# Designing a minibinder against a gamma-glutamylcyclotransferase family protein

The target is a gamma-glutamylcyclotransferase family protein from Planctomycetaceae.

Target sequence: MNVQPTSVFVYGTLMRGDCRHRVLAGQAFLGEARTVSRYRMFDIGSYPGLVESDDGLRIEGEVYRVDKDCLRMLDQVEGVDHGLYARRRIHLEAPFATQPVEGYLYLRSTQGLKDCGKRWHGASRSETWAGGPPPAPPATM

Starting binder: EKFSEKSIKLFINFLREEAKILRERTEKGVVSEEVIPMYRLVINQLKWLRKQVEDNKDASKYVDSFIKEVEEEYERAKKRAQ

Folding the sequences together gives this model.
Amino acid sequence: MNVQPTSVFVYGTLMRGDCRHRVLAGQAFLGEARTVSRYRMFDIGSYPGLVESDDGLRIEGEVYRVDKDCLRMLDQVEGVDHGLYARRRIHLEAPFATQPVEGYLYLRSTQGLKDCGKRWHGASRSETWAGGPPPAPPATM
Amino acid sequence: EKFSEKSIKLFINFLREEAKILRERTEKGVVSEEVIPMYRLVINQLKWLRKQVEDNKDASKYVDSFIKEVEEEYERAKKRAQ
Repeated sequence: MNVQPTSVFVYGTLMRGDCRHRVLAGQAFLGEARTVSRYRMFDIGSYPGLVESDDGLRIEGEVYRVDKDCLRMLDQVEGVDHGLYARRRIHLEAPFATQPVEGYLYLRSTQGLKDCGKRWHGASRSETWAGGPPPAPPATM
Repeated sequence: EKFSEKSIKLFINFLREEAKILRERTEKGVVSEEVIPMYRLVINQLKWLRKQVEDNKDASKYVDSFIKEVEEEYERAKKRAQ
């Protein structure tokens, strides 16, 4: 029996009603959540990227408890092996403030990118990237 | 450590839908700068999945065929972009 499931905060295309949500099929939805005011969210093209910021906002999202297989799939979807995102502890407000919750922090430059504010509202550039990888600049992706 | 049968099917289905979107955009003439990086990511995700199912003969055969299919679509998309 696997007794150590991971709770993951999602804030973009993995949220309910968004284009990549289906990778979370069968995983436990724990609730809506907001980060503490230590993050900013940028529009990468067809998906958002979350970064740490001293002058941050409370970013809105959702928390899921995922099994080990799902977590491995999420790391692939987020390009962790290619340095696109890193899975890190994310600090949330209540009710998730005392629980270990992880999420995906964007590792590439946000210079010149549009700030999304507190909540992702879907792709701002192109419907053609729905559910797909970032158009961001890693040459080998 | 072993990827479950249910998870294999879920991720295959997810990647099928991703590939379908890319194929449809290519057929509509969406430019290579938008689709080409996404094709490479899907191919990488399929290759990762292939390693996860290496002990499952039926899944391995299916994923090998799927990789070949997407690679052929990727080459066609690159040609349309030139």

Every structure and change in binding described here is a computer's prediction, not an experimental observation.

## The first helix and its neighbours

Q: Binder Phe3 rests on target Asp69, Arg72 and Met73, Glu18 forms a salt bridge with Arg22, and Glu34 touches Trp129. What does F3D/E18N/E34Y do?

A: It is predicted to be severely damaging, so the starting design remains the reference, the best so far. No reliable binding geometry emerges. Placing a carboxylate near target Asp69 and removing a salt bridge are both plausible causes.

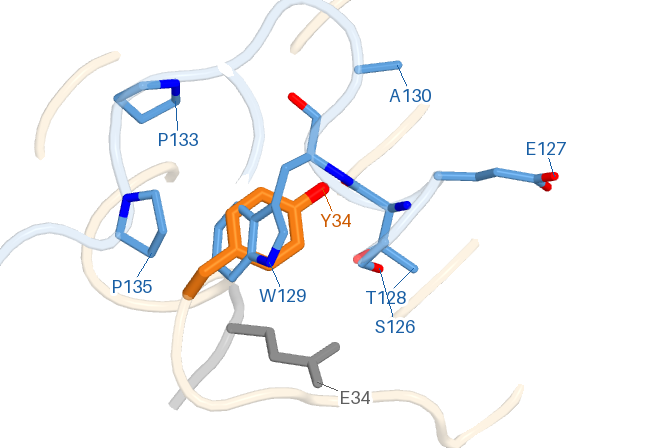
E34Y laid onto the earlier pose near target Glu127, Trp129 and Pro133, with the old side chain gray, the new one orange and target residues blue. Only one of the repeated predictions is pictured each time, with dashes for its possible hydrogen bonds; a bond that most other predictions lack is treated as absent in the text.

Q: What about I8A/F14Y/K20R? Binder Phe14 lies against target Arg20, Arg22, Val23 and Val77, while Ile8 and Lys20 have no lasting contacts.

A: This candidate is predicted to be advantageous and becomes the reference. The binder shifts, and Tyr14 keeps the ring's contacts while adding a hydrogen bond to target Arg20. The other two positions stay unengaged, making the new hydroxyl a likely but unproven contributor.

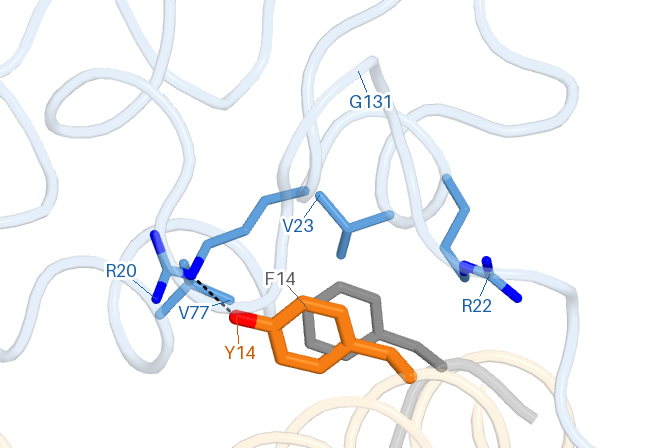
F14Y beside target Arg20, Arg22, Val23 and Val77.

Q: Binder Glu1 now pairs with target Lys68, Glu17 grazes Arg22 and Pro137, and Trp48 covers Arg72 and Gln76. How does E1N/E17K/W48V fare?

A: The prediction is heavily damaging. The binder adopts a different pose, with Asn1 free, Lys17 brushing target Ser46, and Val48 against Met73, Gln76 and Val77. Losing both a charge pair and a broad aromatic surface may be responsible.

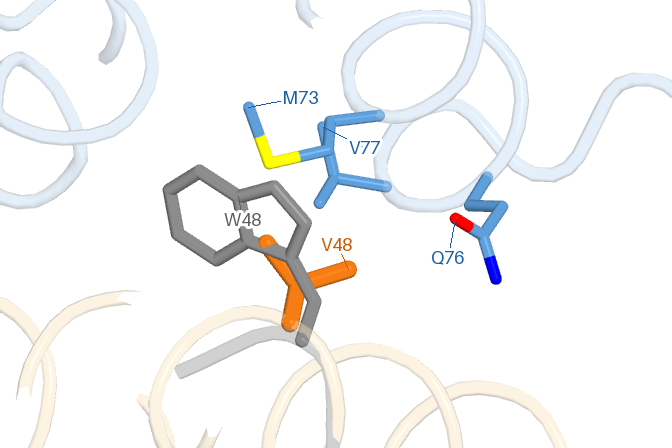
W48V near target Met73, Gln76 and Val77, with the old binder laid onto the new pose.

Q: Binder Glu34 hydrogen-bonds to target Ser46 in the reference. What follows from E17N/E34A, which also replaces the glutamate grazing Arg22?

A: The pair is predicted to be tolerated, with no real gain, and the reference stays. In a shifted pose, Asn17 leans on target Arg22 and Ala34 skims Ala136 and Pro137. The Ser46 bonds appear dispensable, unless the new contacts compensate.

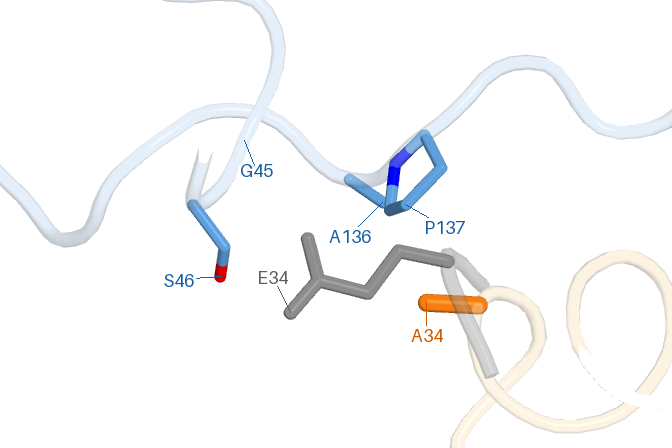
E34A with target Gly45, Ser46, Ala136 and Pro137.

## The N-terminal loop and the second helix

Q: What does E1L/F3Y do, given binder Glu1's salt bridge to target Lys68 and Phe3's seat on Asp69, Arg72 and Met73?

A: It is predicted to be very damaging, and no dependable pose is found. Leucine cannot form the salt bridge, and tyrosine's hydroxyl may fit poorly here, but the effects cannot be separated.

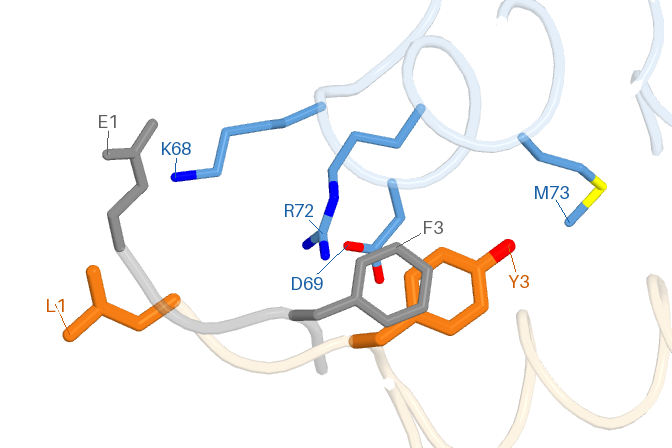
F3Y and E1L with target Lys68, Asp69, Arg72 and Met73.

Q: Binder Arg25 touches target Trp129, and Gln45 hydrogen-bonds to the backbone of Gln76. What happens with R25V/Q45V?

A: A strongly damaging effect is predicted. Val25 still reaches target Trp129, but Val45 moves onto Met73, and binder Phe3 and Leu10 both lose that methionine. Valine's side chain cannot hydrogen-bond, which may let the binder slip.

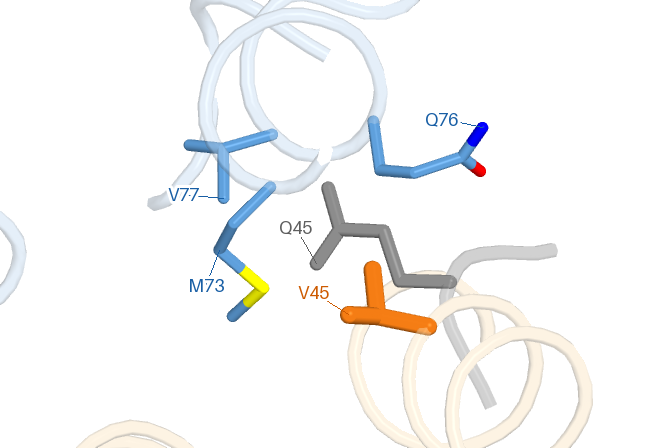
Q45V near target Met73, Gln76 and Val77.

Q: And F3Y/E17R, which changes the binder's ring on target Asp69, Arg72 and Met73 and its glutamate at the edge of Arg22?

A: This is predicted to be highly damaging, with no trustworthy pose. Binder Arg17 could repel target Arg22. Tyr3 also falls under suspicion, having appeared in two poor candidates, though never alone.

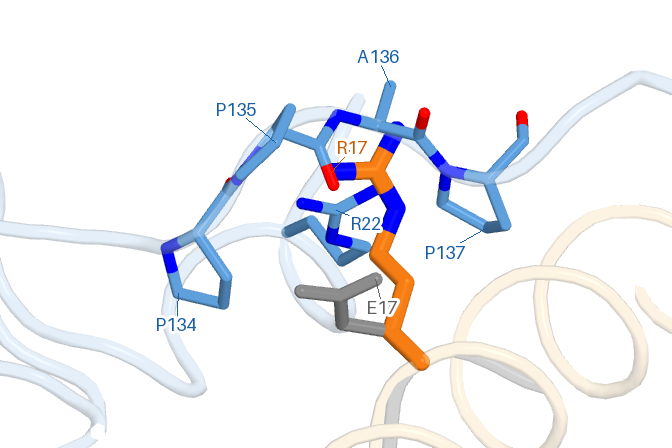
E17R laid onto the earlier pose near target Arg22 and Pro134 to Pro137.

Q: How does F3M/Q45R fare, replacing that same binder phenylalanine and the glutamine bonded to target Gln76?

A: It is predicted to be damaging, though less so than the preceding candidate. Met3 keeps target Asp69 and Met73 but loses Arg72, while Arg45 bonds to the backbones of Gln76 and Val77. These contacts do not readily explain the decline.

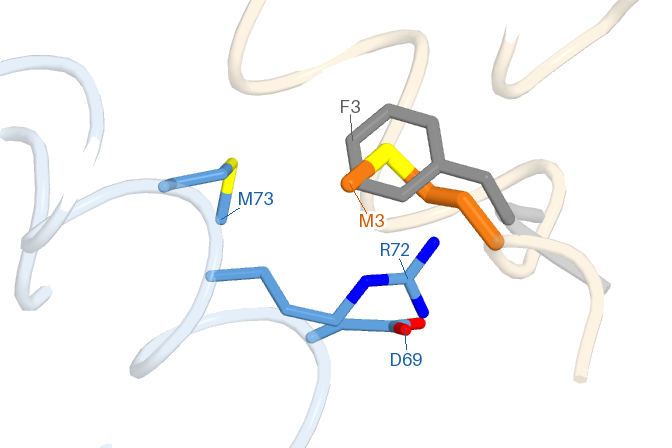
F3M beside target Asp69, Arg72 and Met73.

## Around target Arg22 and Met73

Q: Binder Leu10 sits on target Val23 and Met73, Glu17 only grazes Arg22 and Pro137, and Gln45 bonds to Gln76. What comes of L10I/E17D/Q45N?

A: The combination is predicted to be advantageous and becomes the reference. As the pose shifts, Asp17 forms a salt bridge with target Arg22, Ile10 keeps Met73, and Asn45 rests on Gln76. The shorter acid may meet the arginine better, although no substitution is isolated. Binder Tyr14 loses its hydrogen bond, so that bond seems optional.

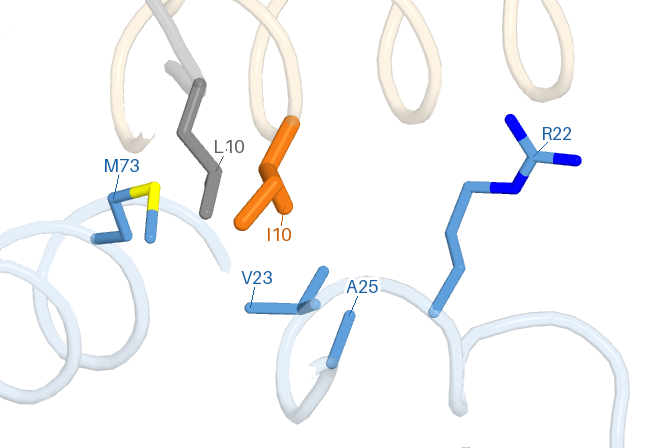
L10I among target Arg22, Val23, Ala25 and Met73.

Q: Binder Phe3 now touches target Asp69 and Met73, and Ile21 touches Trp129. What is the effect of F3L/I21R?

A: The prediction is advantageous, and both substitutions enter the reference. Leu3 keeps the same partners, Arg21 hydrogen-bonds to the backbone of target Cys19, and binder Trp48 gains Met73. These additions may outweigh Arg21's closeness to the like-charged target Arg20.

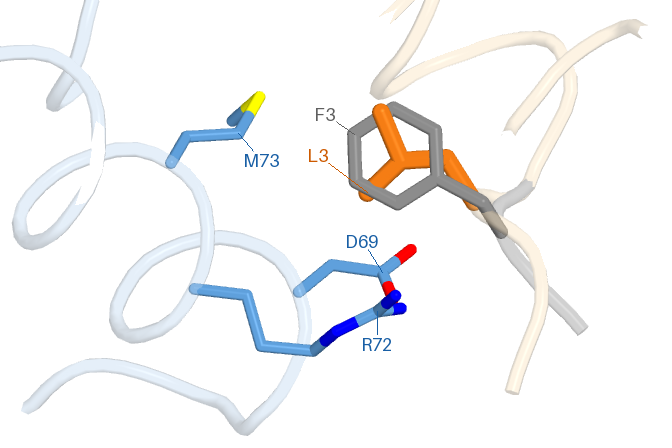
F3L beside target Asp69, Arg72 and Met73.

## The rim and the patch around target Arg20

Q: Binder Lys9, Ile12 and Lys51 make no persistent contact with the target. What does K9Q/I12L/K51S change?

A: It is predicted to be tolerated, with essentially no difference, and is not kept. The replacements are equally unengaged, which probably explains the result.

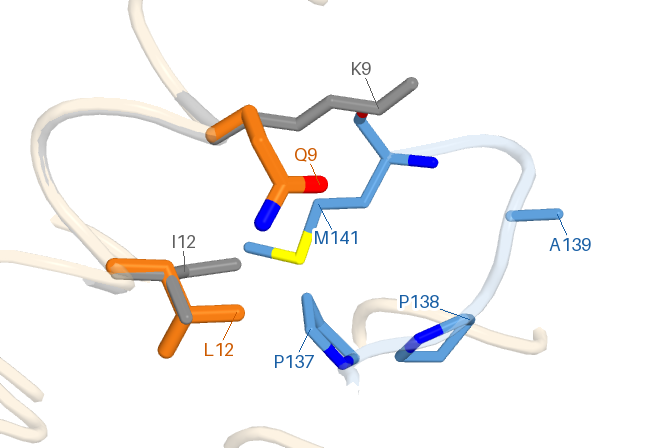
K9Q and I12L with target Pro137, Pro138, Ala139 and Met141.

Q: Binder Lys2 brushes target Asp69 and Arg72, Leu3 rests on Asp69 and Met73, and Tyr14 spans Arg20, Arg22, Val23 and Val77. What about K2Q/L3M/Y14H?

A: These are predicted to be badly damaging. The pose shifts, leaving Gln2 and Met3 just reaching target Arg22, and His14 against Arg20 and Ser46. Two anchoring patches are disturbed together, a likely reason for the size of the loss.

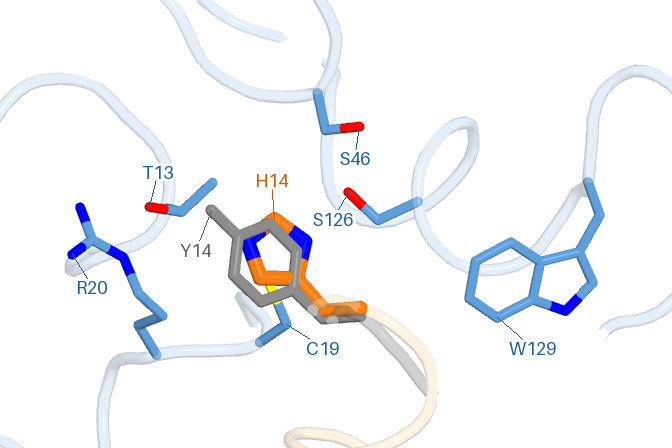
Y14H near target Cys19, Arg20, Ser46 and Trp129, with the old binder laid onto the new pose.

Q: Binder Glu34 now touches target Gly45, while the binder's own Glu69 has no regular partner. How does E34Q/E69A compare?

A: It is predicted to be tolerated but neutral, so the reference stands. Neither new residue holds a contact, again suggesting that position 34 contributes little.

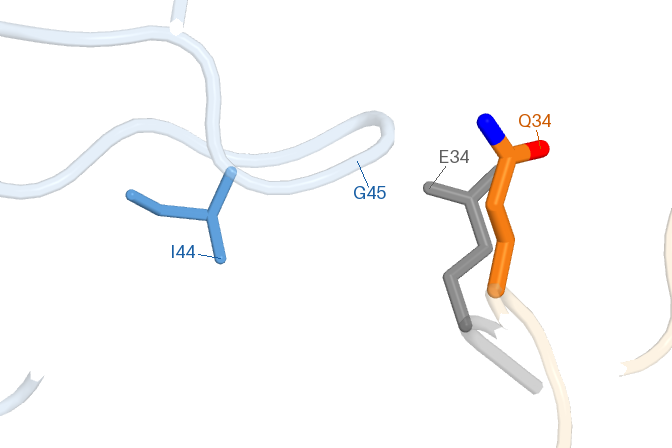
E34Q beside target Ile44 and Gly45.

Q: Binder Glu1 now bonds through its backbone to target Arg72, Tyr14 covers the Arg20 patch, and Asn45 bonds to Gln76's backbone. What does E1Y/Y14R/N45K do?

A: The predicted effect is severely damaging, with no credible pose. Binder Arg14 would face target Arg20 and Arg22, so repulsion is plausible, though the other substitutions may share responsibility.

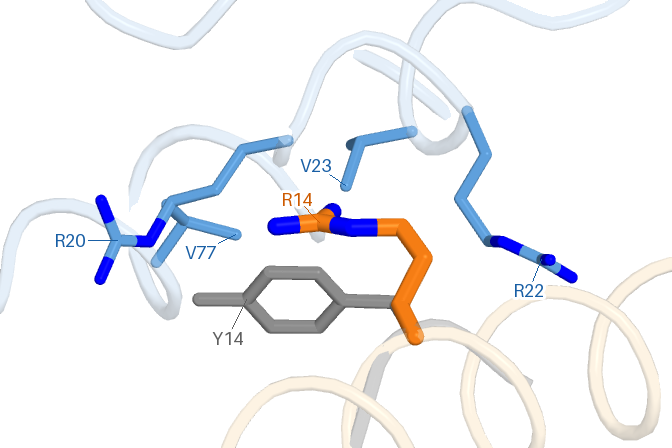
Y14R laid onto the earlier pose near target Arg20, Arg22, Val23 and Val77.

Q: Besides Tyr14 on that patch, binder Glu18 pairs with target Arg20 and Gln52 hydrogen-bonds to Arg72. What results from Y14D/E18D/Q52E?

A: The set is predicted to be tolerated, about level with the reference, which is retained. Asp14 and Asp18 both form salt bridges with target Arg20, and Glu52 forms one with Arg72. Charge pairing may offset the lost ring and its Val77 contact.

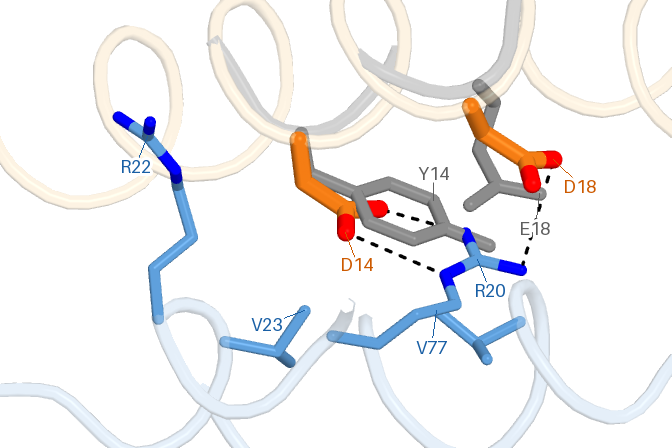
Y14D and E18D with target Arg20, Arg22, Val23 and Val77.

Q: Binder Leu3 touches target Asp69 and Met73, Ile10 touches Val23 and Ala25, and Glu24 is free. How does L3A/I10M/E24Q fare?

A: It is predicted to be deeply damaging. Ala3 loses contact, Gln24 stays free, and Met10 moves to target Asp18 and Cys19. Binder Ser4 gives up its bonds to Asp69. Alanine may be too small to hold the loop in place.

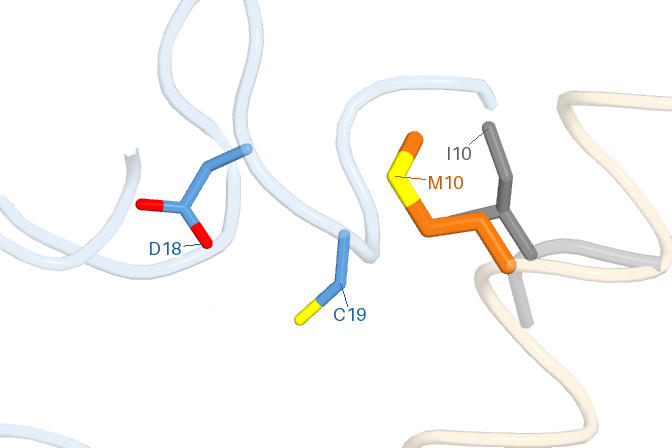
I10M near target Asp18 and Cys19, with the old binder laid onto the new pose.

## The whole interface

The best design carries I8A/F14Y/K20R, L10I/E17D/Q45N and F3L/I21R. It is predicted to be far better than the start, and its interface is modelled with confidence.

Final binder: EKLSEKSAKIFINYLRDEARRLRERTEKGVVSEEVIPMYRLVINNLKWLRKQVEDNKDASKYVDSFIKEVEEEYERAKKRAQ

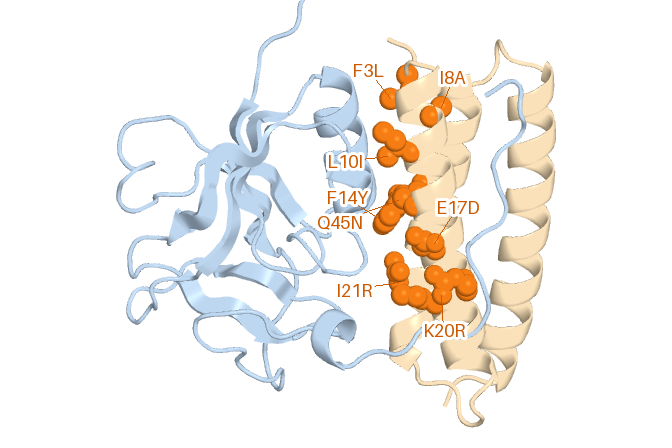
The final complex, with the target pale blue, the binder pale orange and side chains that differ from the start as orange spheres.

Since substitutions always came in groups, preferences at single positions are inferences. The predictions favor hydrophobic cover for target Met73 and its surroundings, from binder Leu3, Phe11 and Trp48, with Ile10 on Val23 and Ala25. They retain small polar groups nearby: binder Ser4 and Ser7 bond to target Asp69, Asn45 to Gln76's backbone, and Gln52 to Arg72.

Facing target Arg20 and Arg22, they favor acids at binder positions 17 and 18, and tyrosine at 14, where aspartate is tolerated in combination. Binder Arg21 adds a bond to target Cys19's backbone.

They disfavor positive charge at binder positions 14 and 17, valine or basic residues at 45, shrinking Trp48, and aspartate, tyrosine, methionine or alanine at 3. Every candidate replacing Glu1 also fares poorly, while binder positions 9, 12, 34, 51 and 69 appear more forgiving.